Designing a nanobody against MIX23

A binder at this site on the protein MIX23, from Eumalacostraca, faces a problem of mixed chemistry. The surface is mostly helical, with leucines, isoleucines and methionine lying among charged and polar side chains. Covering the oily groups means approaching the polar ones, which need new partners if they lose their water.

Target sequence: MSTEDKPQISCDDIGLLLKEMRAIDDKIIYQLNLATPTASFRKEEDPTENCKELFSHLEKTYKDRSTLITNCLDEFRSNVRGLAEKFSTNKDDYILHRKLRSEQSKVRELQSELTIEEIIRQRSLKAFEEKCKLFFKPSVK

Starting nanobody: QVQLVESGGALVQPGGSLRLSCAASGFTLRGAYTRWYRQAPGKEREWVAGMEGYFGSTSYEDSVKGRFTISRDDARNTVYLQMNSLKPEDTAVYYCNVISSLSYWGQGTQVTVSS

All structures and binding changes here are predicted by a computational model, and none is an experimental observation. Numbering runs sequentially along each chain and follows no antibody scheme. Every replacement is made in the binder, whose variable loops are CDR1, CDR2 and CDR3. Each design is built from and compared with the working design, the best one so far.

Does replacing Tyr33 with Leu and Ser103 with Asp improve binding? Prediction: No, binding declines sharply. In CDR1, Tyr33 packs against target Met21, Ile24 and Thr61 and hydrogen-bonds to Asp25 and Arg65, while Ser103 in CDR3 only grazes the target. Leucine cannot make those bonds, which may matter, but the variant has no reliable modelled position to inspect.

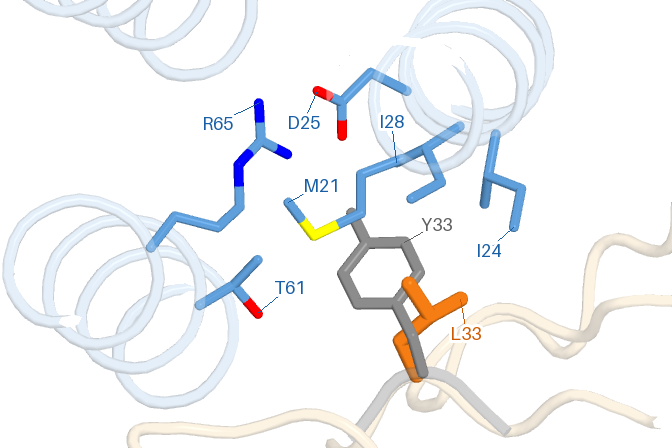
Tyr33 to Leu near target Met21, Ile24, Asp25 and Arg65, with the old side chain gray, the new one orange and target residues blue. The close-ups each come from a single predicted structure, whose polar contacts are dashed; the description keeps to bonds found in a majority of the models.

Up, down or flat: where does binding go after Gly50 to His and Ser57 to Gly? Prediction: Down. Within CDR2, Gly50 lightly touches target Ile24 and Ser57 rests against target Lys27. The model cannot place the variant confidently, so added bulk and a lost side chain both remain possible causes.

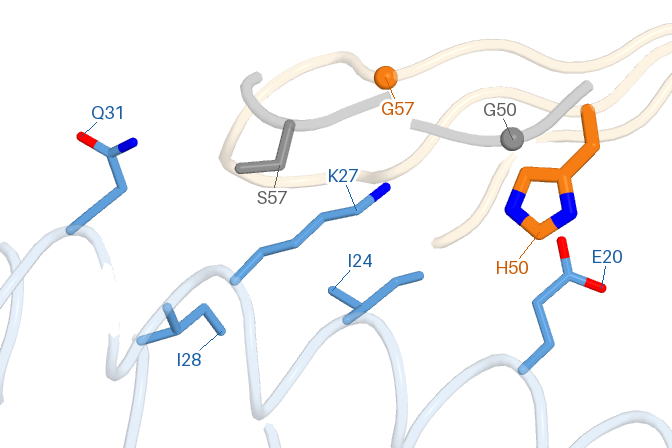
Gly50 to His and Ser57 to Gly, with target Ile24 and Lys27.

Does a variant with Gly31 to Tyr and Arg35 to Asn bind more tightly? Prediction: No, binding is much weaker. In CDR1, Gly31 skims target His57, whereas Arg35 packs against target Leu17 and forms a salt bridge with Glu20. The new arrangement is uncertain, but short, neutral asparagine cannot supply that charge pair.

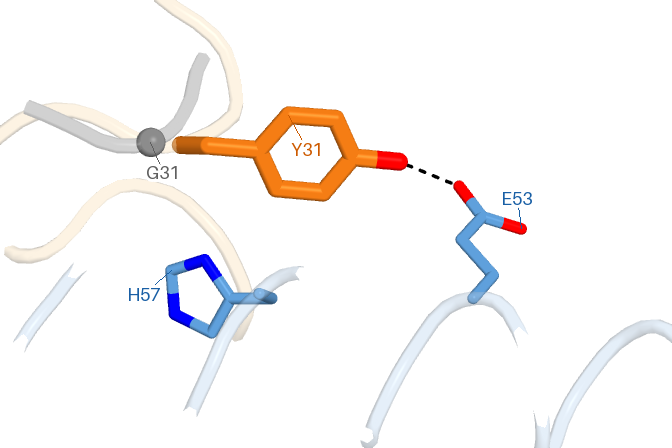
Gly31 to Tyr, with target Glu53 and His57.

Is binding unaffected by Tyr33 to Gln and Ser59 to His? Prediction: No, it drops steeply, and no dependable pose emerges. Ser59 in CDR2 has only glancing contact with target Ile24 and Lys27. Glutamine at 33 can still hydrogen-bond, but may miss the packing that a ring provides.

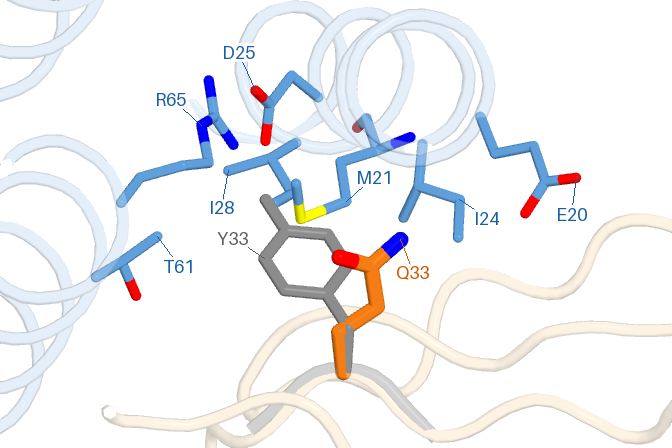
Tyr33 to Gln, laid onto the earlier design's pose, with target Met21, Ile24, Asp25 and Arg65.

Do Phe55 to Leu and Ile99 to Gly damage the interface? Prediction: Yes, binding likely suffers badly. Phe55 in CDR2 covers target Ile28, Gln31, Leu32 and Leu54, and Ile99 in CDR3 meets target Leu17. Both replacements shrink hydrophobic side chains, a plausible cost, though the model leaves the new contacts unresolved.

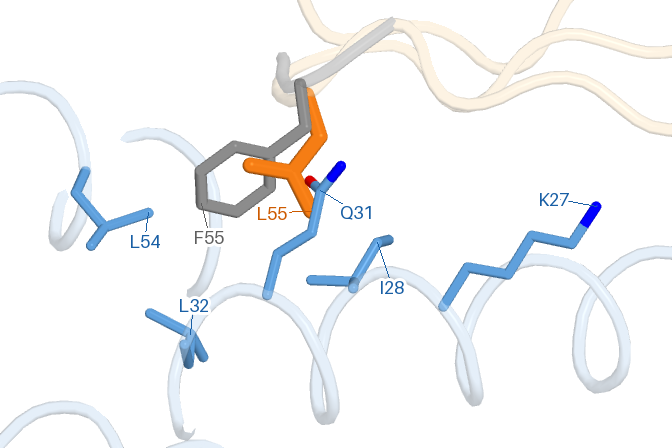
Phe55 to Leu, laid onto the earlier design's pose, with target Ile28, Gln31, Leu32 and Leu54.

Is binding improved by Gly50 to Phe and Met51 to Phe? Prediction: No, it is on a par. Both original CDR2 residues brush target Ile24. Phe50 now packs against it, while Phe51 makes no lasting contact. Binder Tyr33 loses its contacts with target Ile24 and Asp25, so gains and losses may cancel. The starting nanobody remains the working design.

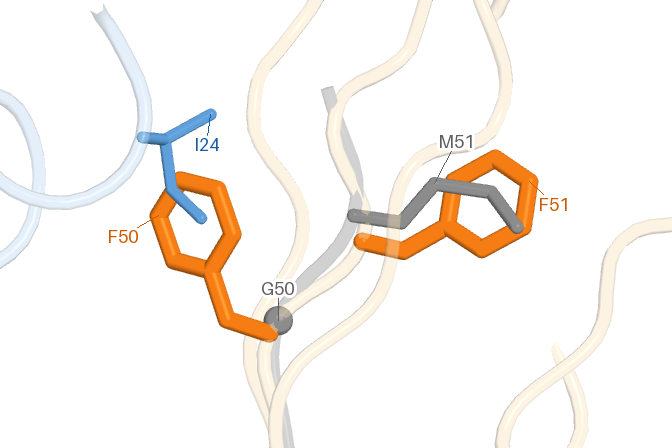
Gly50 to Phe and Met51 to Phe, with target Ile24.

Is binding up, down or flat after Tyr33 to Phe and Ser100 to Asp? Prediction: Down, with the binder's placement in doubt. Phenylalanine keeps the ring but lacks the hydrogen-bonding hydroxyl. Ser100 in CDR3 lies just within reach of target Lys60, Asp64 and Leu68, so an aspartate there might also be repelled by Asp64.

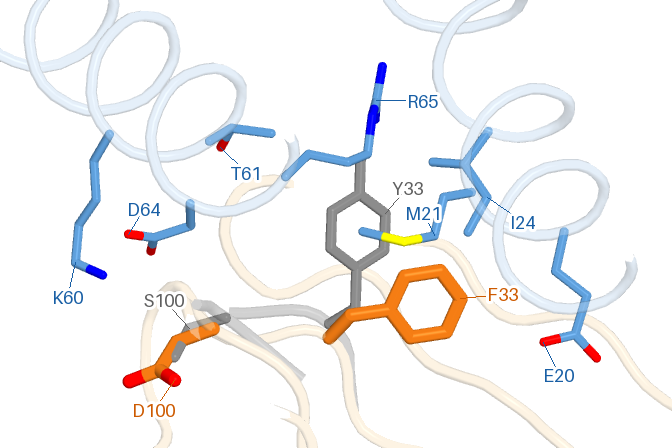
Tyr33 to Phe and Ser100 to Asp, with target Met21, Ile24, Lys60 and Asp64.

Do Arg35 to Lys and Asn97 to Ile give tighter binding? Prediction: No, binding is weaker, and the modelled complex is unreliable. Asn97 in CDR3 scarcely meets target Ile9. Lysine preserves the charge at 35, but may not match arginine's reach and paired hydrogen bonds toward target Glu20.

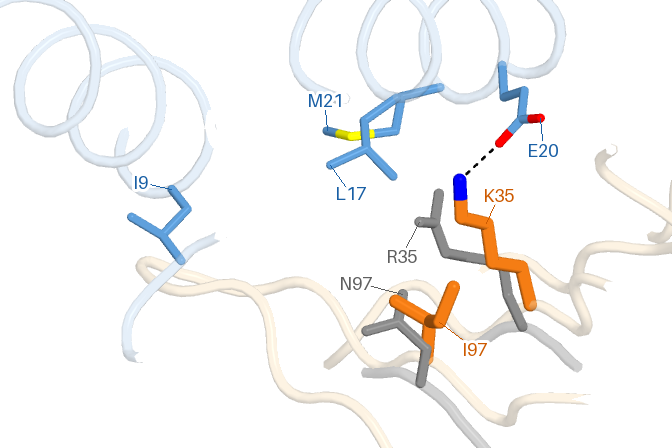
Arg35 to Lys and Asn97 to Ile, with target Ile9, Leu17 and Glu20.

Would Gly31 to Asp and Ser57 to Tyr leave binding unaffected? Prediction: No, binding rises. Asp31 packs against target Lys60, a suitably opposite charge. Tyr57 keeps serine's contact with target Lys27 and adds a hydrogen bond to Gln31. The binder also shifts: its Tyr37 bonds to target Asp13, its Phe55 reaches Ile24, and its Tyr33 now sits against Leu17, Glu20 and Met21, bonding to Glu20. Neither replacement can take sole credit, and both enter the working design.

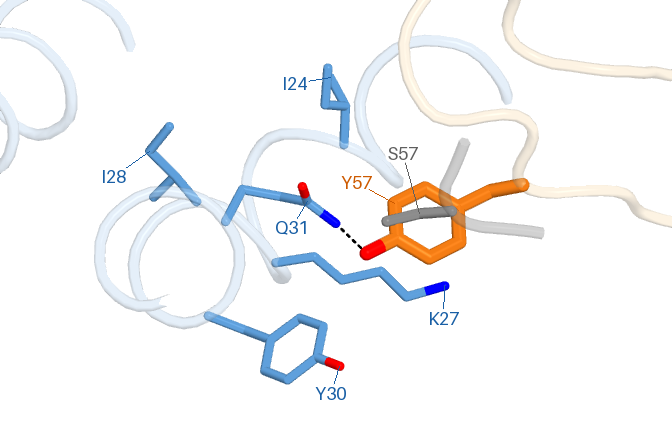
Ser57 to Tyr, with target Lys27 and Gln31.

Is the interface harmed by Tyr33 to Asn and Glu52 to Val? Prediction: Yes, binding likely suffers greatly. Asparagine offers less surface than tyrosine to target Leu17 and Met21, and valine cannot make the hydrogen bond from Glu52 in CDR2 to target His57. Either could matter, since the model settles on no trustworthy arrangement.

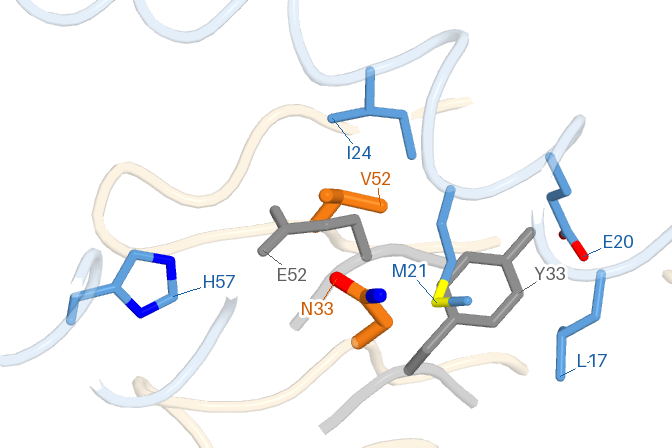
Tyr33 to Asn and Glu52 to Val, with target Leu17, Glu20, Met21 and His57.

Does binding improve with Tyr33 to Phe and Tyr57 to Ser? Prediction: No, it declines. Phe33 still packs against target Glu20 and Met21, but loses Leu17 and the bond to Glu20. Ser57 gives up the bond to target Gln31 and only brushes Ile24 and Lys27. The contacts gained earlier by binder Tyr37 and Phe55 also disappear, so the cost may be spread across the interface.

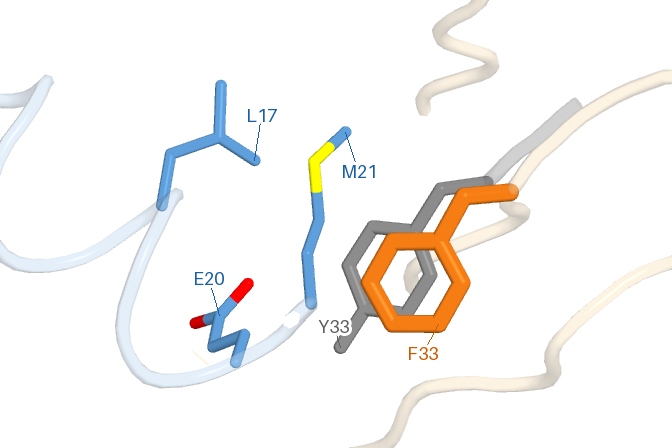
Tyr33 to Phe, with target Leu17, Glu20 and Met21.

Up, down or flat: what follows Tyr33 to Ile and Tyr57 to His? Prediction: Far down. Isoleucine cannot hydrogen-bond to target Glu20, and histidine may be too short to reach target Gln31. With no credible pose, these remain guesses.

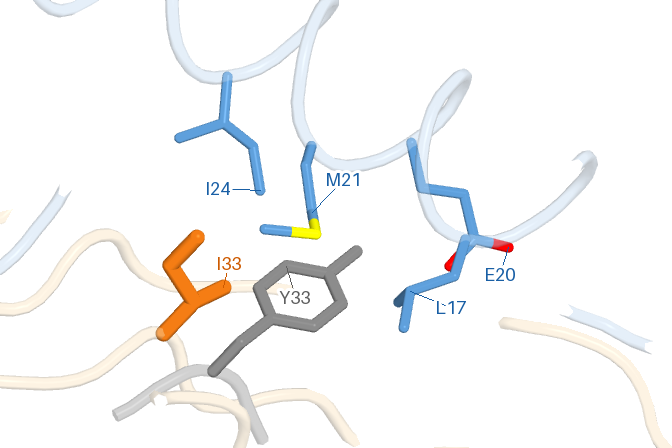
Tyr33 to Ile, with target Leu17, Glu20 and Met21.

Does Tyr33 to His make the binder hold more tightly? Prediction: Yes, it binds more tightly. His33 retains the packing against target Leu17, Glu20 and Met21 and the bond to Glu20, while binder Leu102 gains contact with target Pro7. Of the replacements tried at 33, only histidine combines a flat ring with hydrogen bonding, which may be what this spot needs. The contacts do not clearly explain its edge over tyrosine. His33 joins the working design.

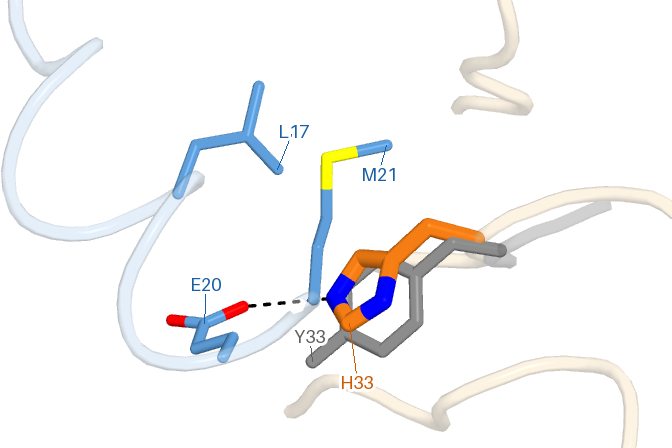
Tyr33 to His, with target Leu17, Glu20 and Met21.

Is binding indifferent to Arg35 to Lys and Ser101 to Val? Prediction: No, it falls heavily, and the binder's position becomes uncertain. Arg35 by now forms salt bridges with both target Asp13 and Glu20, which lysine may struggle to span. Valine also removes a hydroxyl from CDR3, where Ser101 rests against the target's polar Asp64 and Thr67.

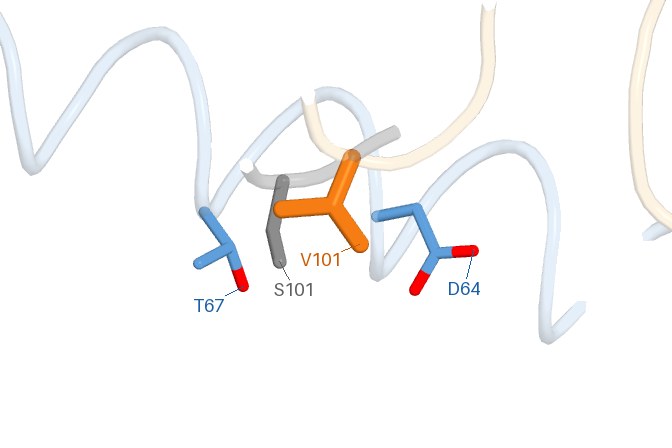
Ser101 to Val, with target Asp64 and Thr67.

Do Tyr54 to Ile and Ser101 to Thr hurt the interface? Prediction: Yes, binding likely suffers severely. In CDR2, Tyr54 packs against target Leu54 and His57, whereas Ile54 meets Ile24, His57, Leu58 and Thr61. Thr101 keeps serine's contacts and adds a backbone hydrogen bond with target Asn71. These seemingly favorable contacts do not explain the result.

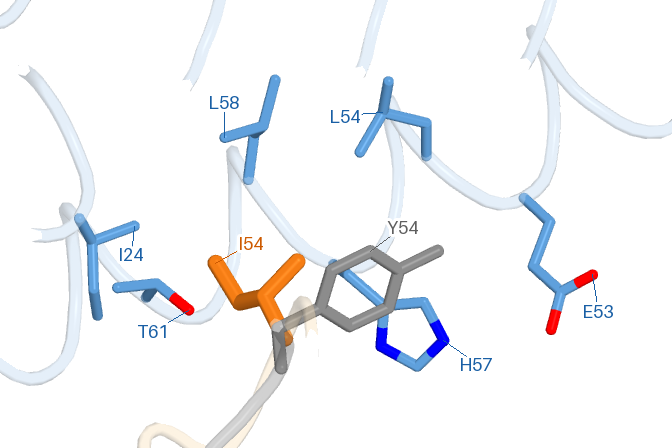
Tyr54 to Ile, with target Ile24, Leu54, His57, Leu58 and Thr61.

Do Phe27 to Tyr and Ser100 to Gly improve on the working design? Prediction: No, binding is about level. In CDR1, Phe27 has no stable target contact, and Tyr27 gains a hydrogen bond to target Lys60. Gly100 stays marginal, near target Asp64 and Leu68, and binder Tyr104 loses contact with target Pro7. An exposed hydrogen bond may add little, because water competes for it. Neither replacement is kept.

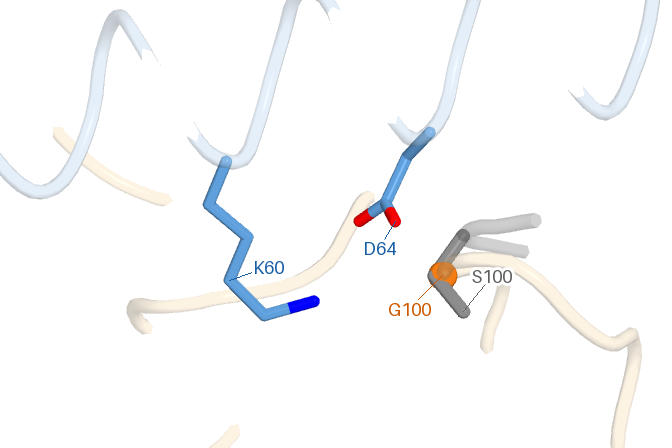
Ser100 to Gly, with target Lys60 and Asp64.

Is binding up, down or flat with Tyr54 to Val and Ser100 to Thr? Prediction: Up. Val54 packs against target Ile24, His57, Leu58 and Thr61, while Thr100, like serine, only grazes Asp64 and Leu68. Binder Arg30 gains packing against target His57, and binder Phe55 against Ile28. Ile54 touches the same residues as Val54, so the difference could lie in valine's smaller size or in the accompanying replacements. Val54 and Thr100 both enter the working design.

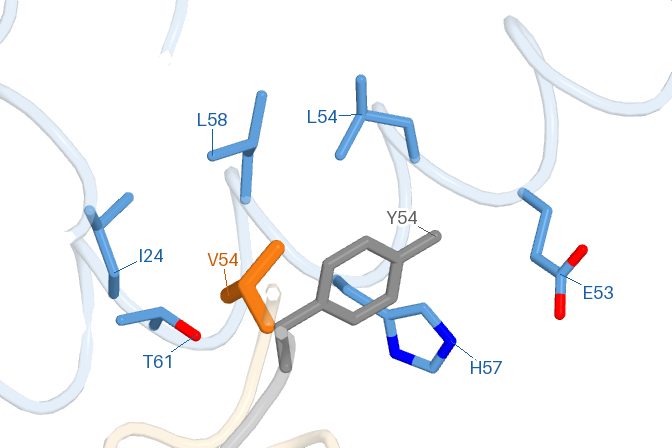
Tyr54 to Val, with target Ile24, His57, Leu58 and Thr61.

Does the variant with Arg30 to Gly and Tyr57 to Leu bind more tightly? Prediction: No, binding is far weaker. In CDR1, Gly30 forfeits arginine's salt bridge with target Glu53 and its packing against His57. Leu57 still lies against target Lys27 and Gln31 but makes no hydrogen bond. The binder shifts, gaining some packing elsewhere while its Arg35 loses target Asp13, its His33 loses Leu17 and its Val54 loses Ile24. The missing polar anchors plausibly contribute.

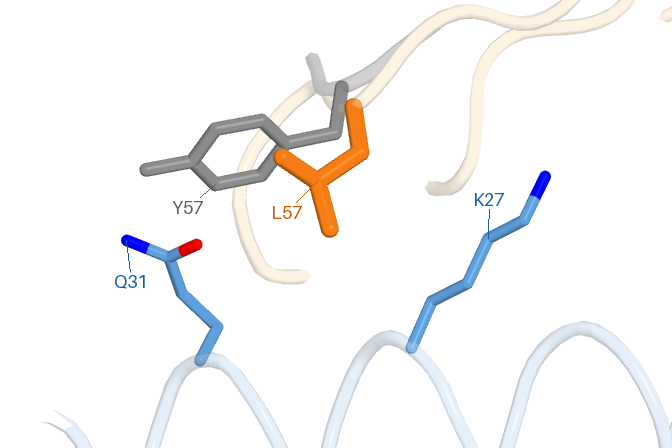
Tyr57 to Leu, with the old binder laid onto the new pose and target Lys27 and Gln31.

The best design overall carries Gly31 to Asp, Tyr33 to His, Tyr54 to Val, Ser57 to Tyr and Ser100 to Thr. It is predicted to bind far better than the starting nanobody, and its interface is modelled with confidence.

Final sequence: QVQLVESGGALVQPGGSLRLSCAASGFTLRDAHTRWYRQAPGKEREWVAGMEGVFGYTSYEDSVKGRFTISRDDARNTVYLQMNSLKPEDTAVYYCNVITSLSYWGQGTQVTVSS

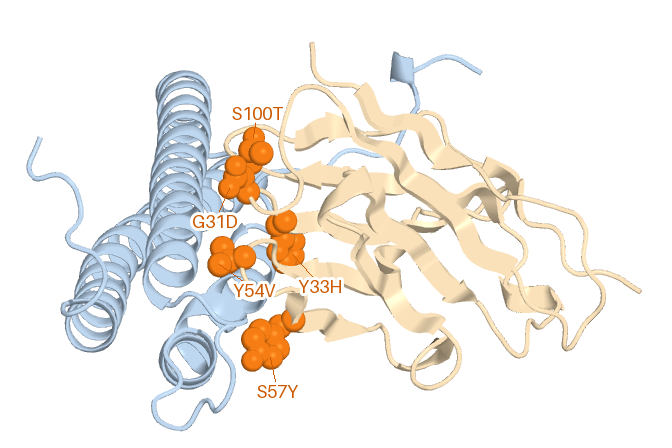
The whole final complex, with the target pale blue, the binder pale orange and side chains that differ from the start as orange spheres.

For this target, the predictions favor hydrophobic packing flanked by polar anchors. Binder Val54 and Phe55 cover the patch around target Ile24, Ile28, Leu54 and Leu58, and binder Ile99 covers Leu17 and Met21. Position 33 appears to need a ring that can hydrogen-bond to target Glu20, preferably histidine. The favored anchors are Arg35 facing target Asp13 and Glu20, Arg30 facing Glu53, Asp31 beside His57 and Lys60, Tyr57 bonding to Gln31, and a small Ser101 against Asp64 and Thr67.

The predictions argue against shortening either arginine, trimming Phe55 and Ile99 together, or removing hydrogen-bonding groups at 33 and 57. Only His33 is tested alone, so the other preferences are inferred from paired replacements, and extra contacts by themselves do not guarantee better predicted binding.